Reshaping an antibody Fv against a WYL domain-containing protein

A surface that mixes oily and polar groups poses a chemical problem: a binder must cover the former without depriving the latter of hydrogen bonds. The site considered here, on a WYL domain-containing protein from Pseudomonas, set tryptophans and leucines beside charged side chains and the backbone of a loop. All structures and binding effects described below were computed, and none was measured.

The target sequence was: MELIADVHPQIATLLRETPLSHQQDLSDLPSEDWKRLHAKVPLDRETLWWIFGLNDNIRVHAPQVWVDEIRQRLRSMQAFYLEACPA

The starting Fv was: VH: EVQLLESGGRLVQPGGSLTLSCAASGFTFSFAVMSWLRQAPGKGLEWVSGIPWDPGFTYYAASVKGRFTISRDNSKNTLYLQMNSLTADDTAVYYCAKSYVALTVRSGFSYWGQGTLVTVSS VL: DIQMTQSPSTLSASVGDRVNITCRASQSIDDDLAWYQQKPGKAPKFLMYKASNLHTGVPSRFSGSGSGTEFTLTISSLQPDDFATYYCQHYDSLPLTFGQGTKVEIK

Numbering runs sequentially along each chain rather than following an antibody scheme. Binder residues are marked VH or VL, and unmarked residues belong to the target. A script chose the swaps, all in VH, and each candidate was built on the running best and compared with it.

The first candidate carried G56I in CDR-H2. The starting Fv had no reliably modelled binding position, so no contacts could be assigned to VH Gly56. Given this swap, binding was expected to improve, and the candidate became the running best. VH Ile56 only grazed Trp49. A nonpolar side chain plausibly suited that indole ring, although so light a contact hardly explained the gain.

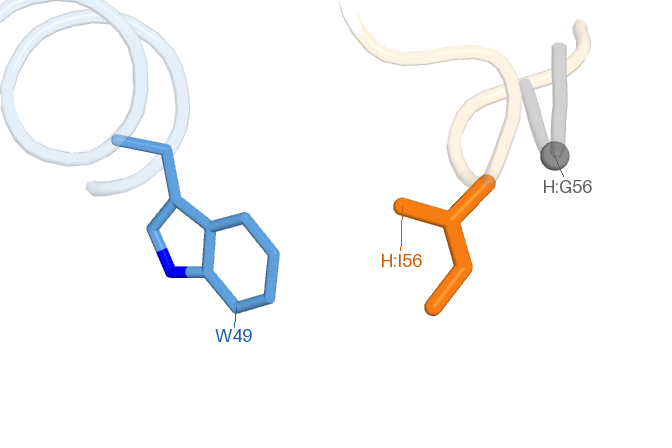
VH G56I near Trp49, with the old side chain gray, the new one orange and target residues blue, as in all close-ups. These views use one predicted model apiece and draw its polar contacts as dashes; some don't hold up in repeat predictions, and the text doesn't count them.

L103Y altered CDR-H3, where VH Leu103 made a backbone-to-backbone hydrogen bond with Leu20 and nestled against Leu20, Val41, Pro42, Thr47 and Trp50. Should it be adopted, the prediction ran, the target would be held far more weakly. The complex could no longer be modelled with confidence. This largely nonpolar pocket probably could not accommodate a long, rigid phenol.

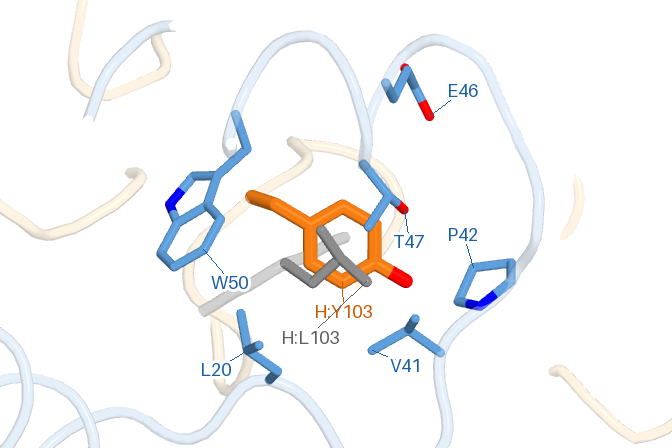
VH L103Y with Leu20, Val41, Pro42, Thr47 and Trp50.

A102N replaced the neighboring VH Ala102, which rested on Thr18 and shared a backbone hydrogen bond with Pro19. The predicted effect on affinity was detrimental. No dependable binding arrangement emerged, perhaps because the amide gave up water in mostly nonpolar surroundings without finding suitable partners.

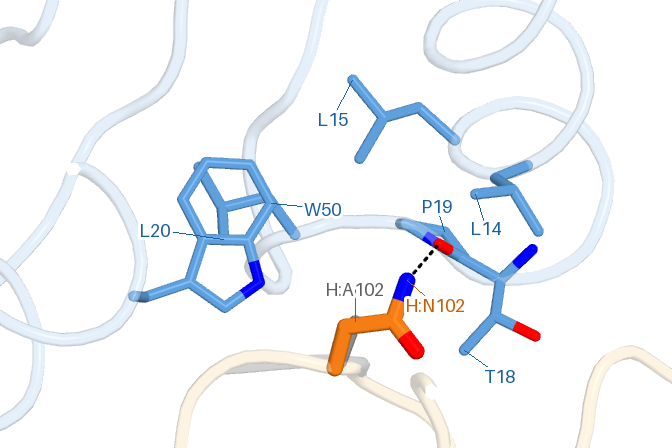
VH A102N with Leu14, Thr18, Pro19, Leu20 and Trp50.

In CDR-H2, D54F exchanged VH Asp54, which only brushed Trp49, for an aromatic residue. Modelled binding was essentially unaltered, and the swap was not kept. VH Phe54 lay against Trp49, Trp50 and Gly53, so the added contact brought no evident benefit, for reasons the structure did not reveal.

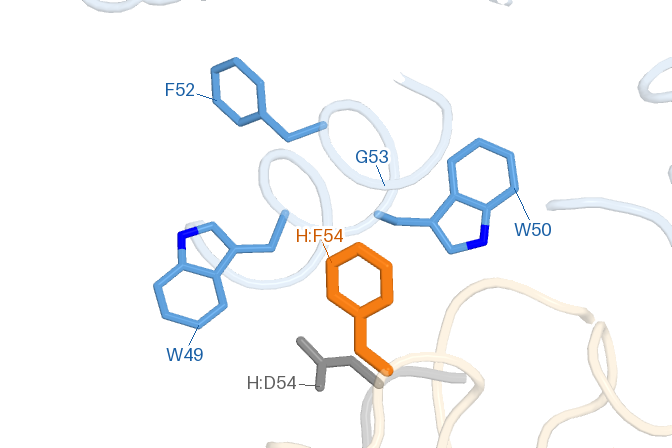
VH D54F with Trp49, Trp50 and Gly53.

V101S changed VH Val101, which lay along the target loop at Leu20, Ser21 and His22. With serine there, the model expected a much weaker hold on the target. The Fv had no well-defined placement, suggesting that a small polar side chain could not replace the branched hydrocarbon covering this loop.

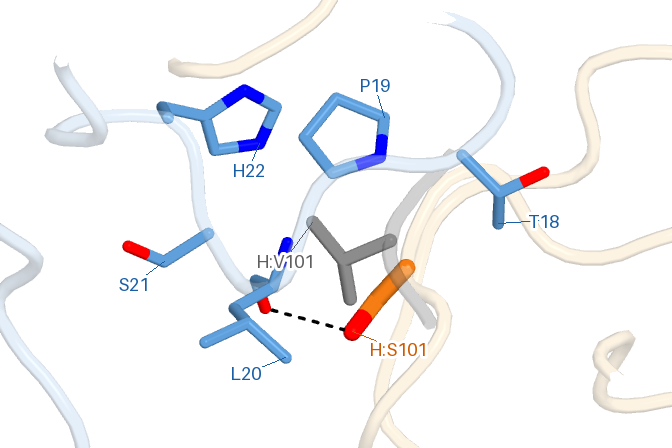
VH V101S with Leu20, Ser21 and His22.

The next candidate combined W53T+L103E. VH Trp53 had covered Trp50, Gly53 and Leu54, while VH Leu103 filled its pocket beside Leu20. The computed effect on affinity was severely detrimental. No credible complex was obtained. Burying a carboxylate in that pocket would probably be costly, but removing the indole might also have mattered, and the two effects could not be separated.

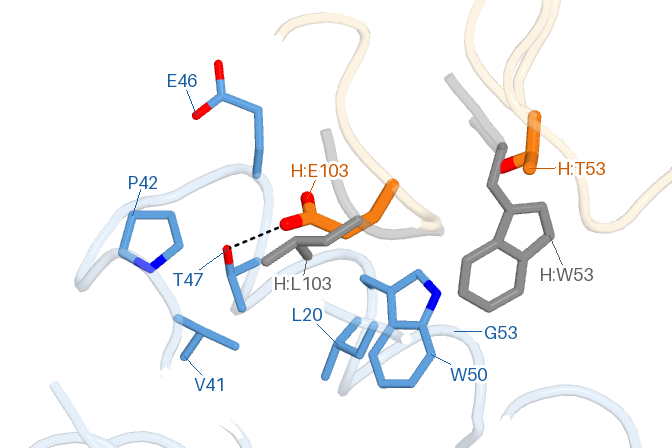
VH W53T+L103E with Leu20, Val41, Thr47, Trp50 and Gly53.

Y100M replaced VH Tyr100, a CDR-H3 residue in contact with Pro19 and His22. Given methionine, the model expected much the same binding, and the running best stood. VH Met100 touched only His22, and VH Ala102 lost its contact with Thr18. The aromatic ring thus appeared dispensable.

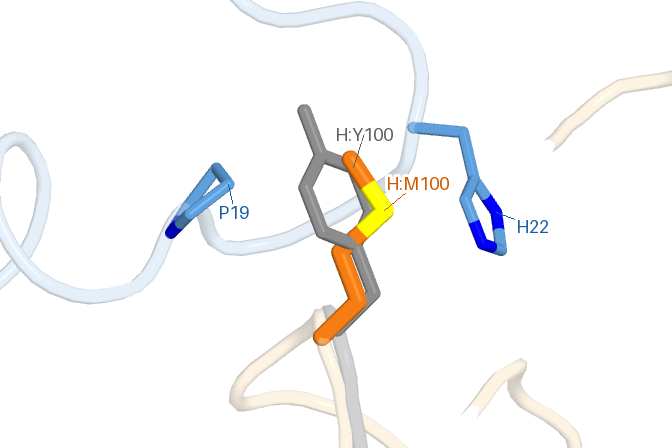
VH Y100M with Pro19 and His22.

Y100I put a branched side chain in place of the same tyrosine, between Pro19 and His22. The target was predicted to be held about equally tightly, so this swap was also set aside. VH Ile100 likewise reached His22 alone, supporting the inference that side-chain contact with Pro19 contributed little from this position.

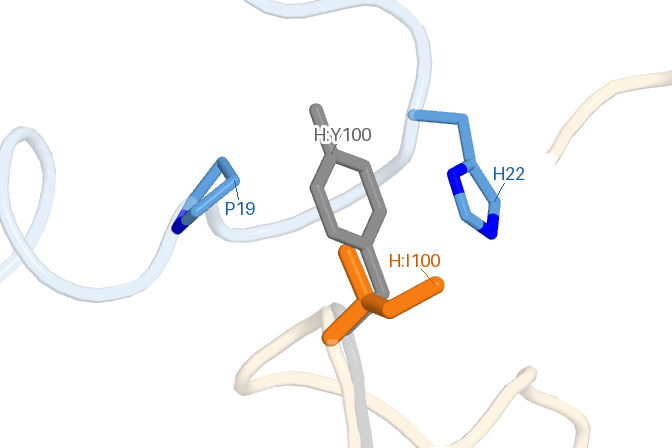
VH Y100I with Pro19 and His22.

W53R+Y100T replaced two aromatic residues together, VH Trp53 on Trp50, Gly53 and Leu54, and VH Tyr100 on Pro19 and His22. The expected effect on affinity was beneficial, and the pair entered the running best. VH Arg53 stayed against Trp50 and Gly53 and formed a hydrogen bond to the Trp50 backbone, while VH Thr100 both touched and hydrogen-bonded to His22. VH Ile56 settled onto Trp49, and VH Phe57 and VH Tyr59 met Glu46, although VH Phe31 and VH Ala102 left Thr18. Adding polar bonds while retaining some packing may have helped, but neither swap could be credited alone.

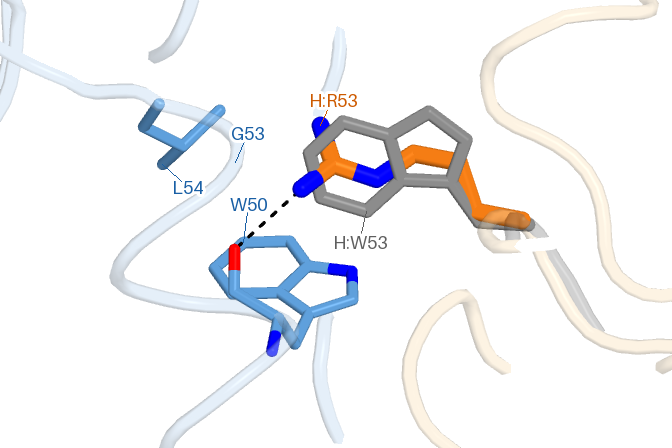
VH W53R with Trp50, Gly53 and Leu54.

T100S+L103I made two conservative changes, at VH Thr100 beside His22 and at VH Leu103 in its pocket. Given both, predicted binding was diminished, and they were discarded. VH Ser100 kept the hydrogen bond to His22 but not the packing. VH Ile103 still touched Leu20, Thr47 and Trp50, yet lost Val41, Pro42 and the backbone bond to Leu20. The bond from the VH Ala102 backbone to Trp50 and the contact of VL Tyr91 with His22 also disappeared. The missing methyl group, the shifted branch point or both could have loosened the fit.

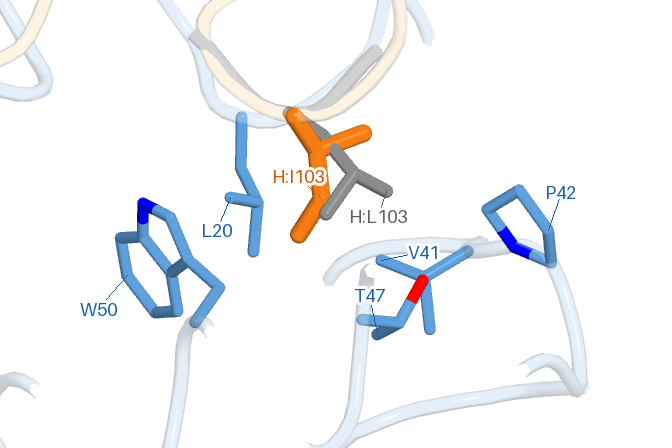
VH L103I with Leu20, Val41, Pro42, Thr47 and Trp50.

A102L enlarged VH Ala102, whose backbone at this stage was hydrogen-bonded to Pro19 and Trp50. The model expected the target to be held more tightly, and the swap was carried forward. VH Leu102 preserved the Pro19 bond, though not the one to Trp50, and pressed against Leu14, Thr18, Leu20 and Trp50. VH Phe31 traded Leu15 for Leu54, while VH Arg53 and VH Ile56 lost packing on Gly53 and Trp49, respectively. Leucine probably filled a nonpolar space that alanine had left open and that suited asparagine poorly.

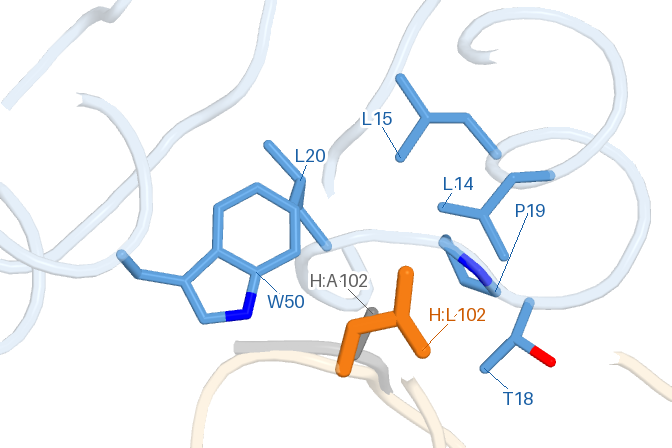
VH A102L with Leu14, Thr18, Pro19, Leu20 and Trp50.

L102M then substituted an unbranched side chain for VH Leu102 among Leu14, Thr18, Leu20 and Trp50. Its predicted effect on affinity was strongly detrimental, and leucine stayed. VH Met102 kept the same partners and the Pro19 bond, so local contacts did not explain the drop. Farther away, VH Thr28 lost a hydrogen bond to Glu17 and VH Phe31 left Trp50, whereas VH Arg53 gained packing and a hydrogen bond at Gly53 and VH Ile56 returned to Trp49. Methionine's greater flexibility might have been a liability.

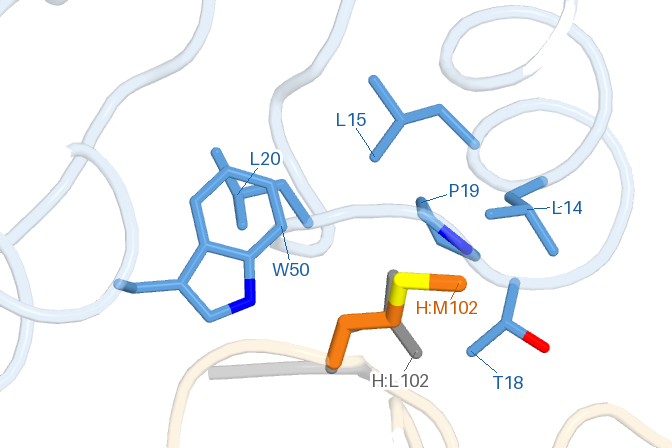
VH L102M with Leu14, Thr18, Pro19, Leu20 and Trp50.

P52L changed VH Pro52, a CDR-H2 residue with no persistent target contact. Given this swap, the model expected improved binding, and it joined the running best. VH Leu52 reached Glu46, while VH Leu102 lost contact with Trp50. Leucine may have covered the hydrocarbon portion of the glutamate, although removing proline could also have relaxed the loop.

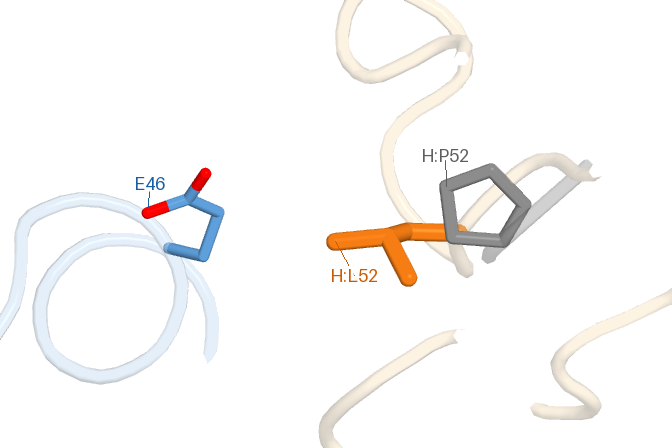
VH P52L with Glu46.

L52V shortened the side chain with which VH Leu52 met Glu46. With valine, the target was expected to be held more weakly, and the swap was dropped. VH Val52 made no lasting target contact, although VH Leu102 regained Trp50. Since valine and proline both fell short of Glu46, leucine's reach seemed a better explanation of its advantage than the mere removal of proline.

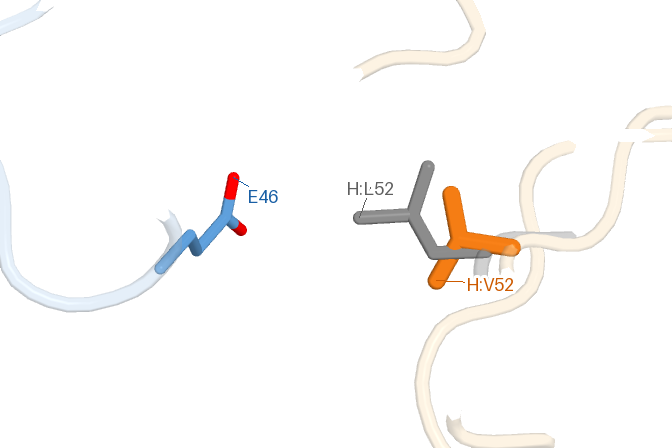
VH L52V with Glu46.

L103F placed a phenyl ring at VH Leu103, then bonded to the Leu20 backbone and surrounded by Leu20, Val41, Thr47 and Trp50. The computed effect on affinity was heavily detrimental, and leucine was retained. VH Phe103 touched Leu20, Ser21, Pro42 and Thr47 but lost Val41, Trp50 and the backbone bond. VH Phe31 left Trp50 and VH Phe57 left Glu46, while VH Leu102 recovered Trp50. As tyrosine had also fared badly, the pocket appeared to select for shape as well as hydrophobicity.

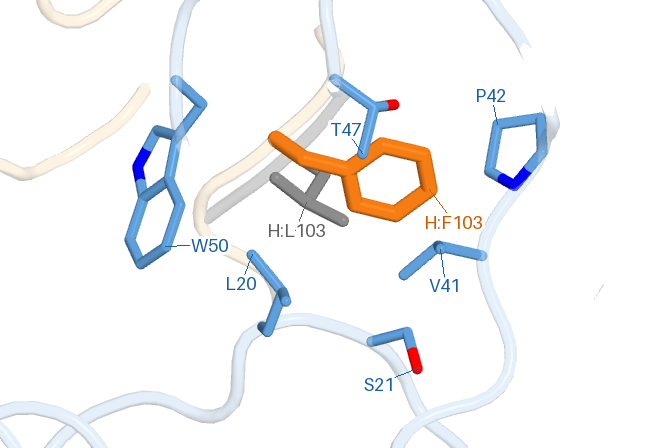
VH L103F with Leu20, Ser21, Val41, Pro42, Thr47 and Trp50.

The best design overall carried P52L+W53R+G56I+Y100T+A102L in VH. It was predicted to bind far better than the starting Fv, although its modelled interface was only moderately certain.

Its sequence was: VH: EVQLLESGGRLVQPGGSLTLSCAASGFTFSFAVMSWLRQAPGKGLEWVSGILRDPIFTYYAASVKGRFTISRDNSKNTLYLQMNSLTADDTAVYYCAKSTVLLTVRSGFSYWGQGTLVTVSS VL: DIQMTQSPSTLSASVGDRVNITCRASQSIDDDLAWYQQKPGKAPKFLMYKASNLHTGVPSRFSGSGSGTEFTLTISSLQPDDFATYYCQHYDSLPLTFGQGTKVEIK

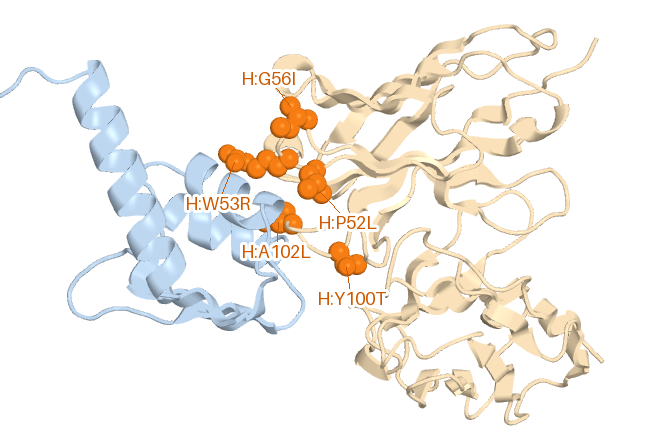
The final complex, with the target pale blue, the binder pale orange and side chains differing from the start shown as orange spheres.

Taken together, the predictions favored a closely fitted aliphatic stretch in CDR-H3. VH Val101 covered Leu20 through His22, VH Leu102 sat among Leu14, Thr18, Pro19 and Leu20, and VH Leu103 filled the pocket bounded by Leu20, Val41, Thr47 and Trp50. The two leucines also bonded to the backbone of Pro19 and Leu20. In CDR-H2, the predictions favored a side chain long enough to reach Glu46 at VH position 52 and a nonpolar one against Trp49 at VH position 56. VH Arg53, finally resting on Trp50 and bonded to the Gly53 backbone, and VH Thr100, bonded to His22, were supported only as a pair.

Other contacts went untested: VH Phe31 and VH Phe57 lay on the helices, VL Tyr49 and VL Lys50 met His22, and VH Thr28, VH Tyr59 and VH Lys98 hydrogen-bonded to Glu17, Glu46 and Thr18, respectively. The predictions argued against serine at VH position 101, asparagine or methionine at 102, aromatic rings at 103 and valine at 52. Glutamate and isoleucine at VH position 103 were also suspect, though each was tried only alongside another swap. Overall, the modelled site favored nonpolar side chains of the appropriate length and branching, with its backbone hydrogen bonds left intact.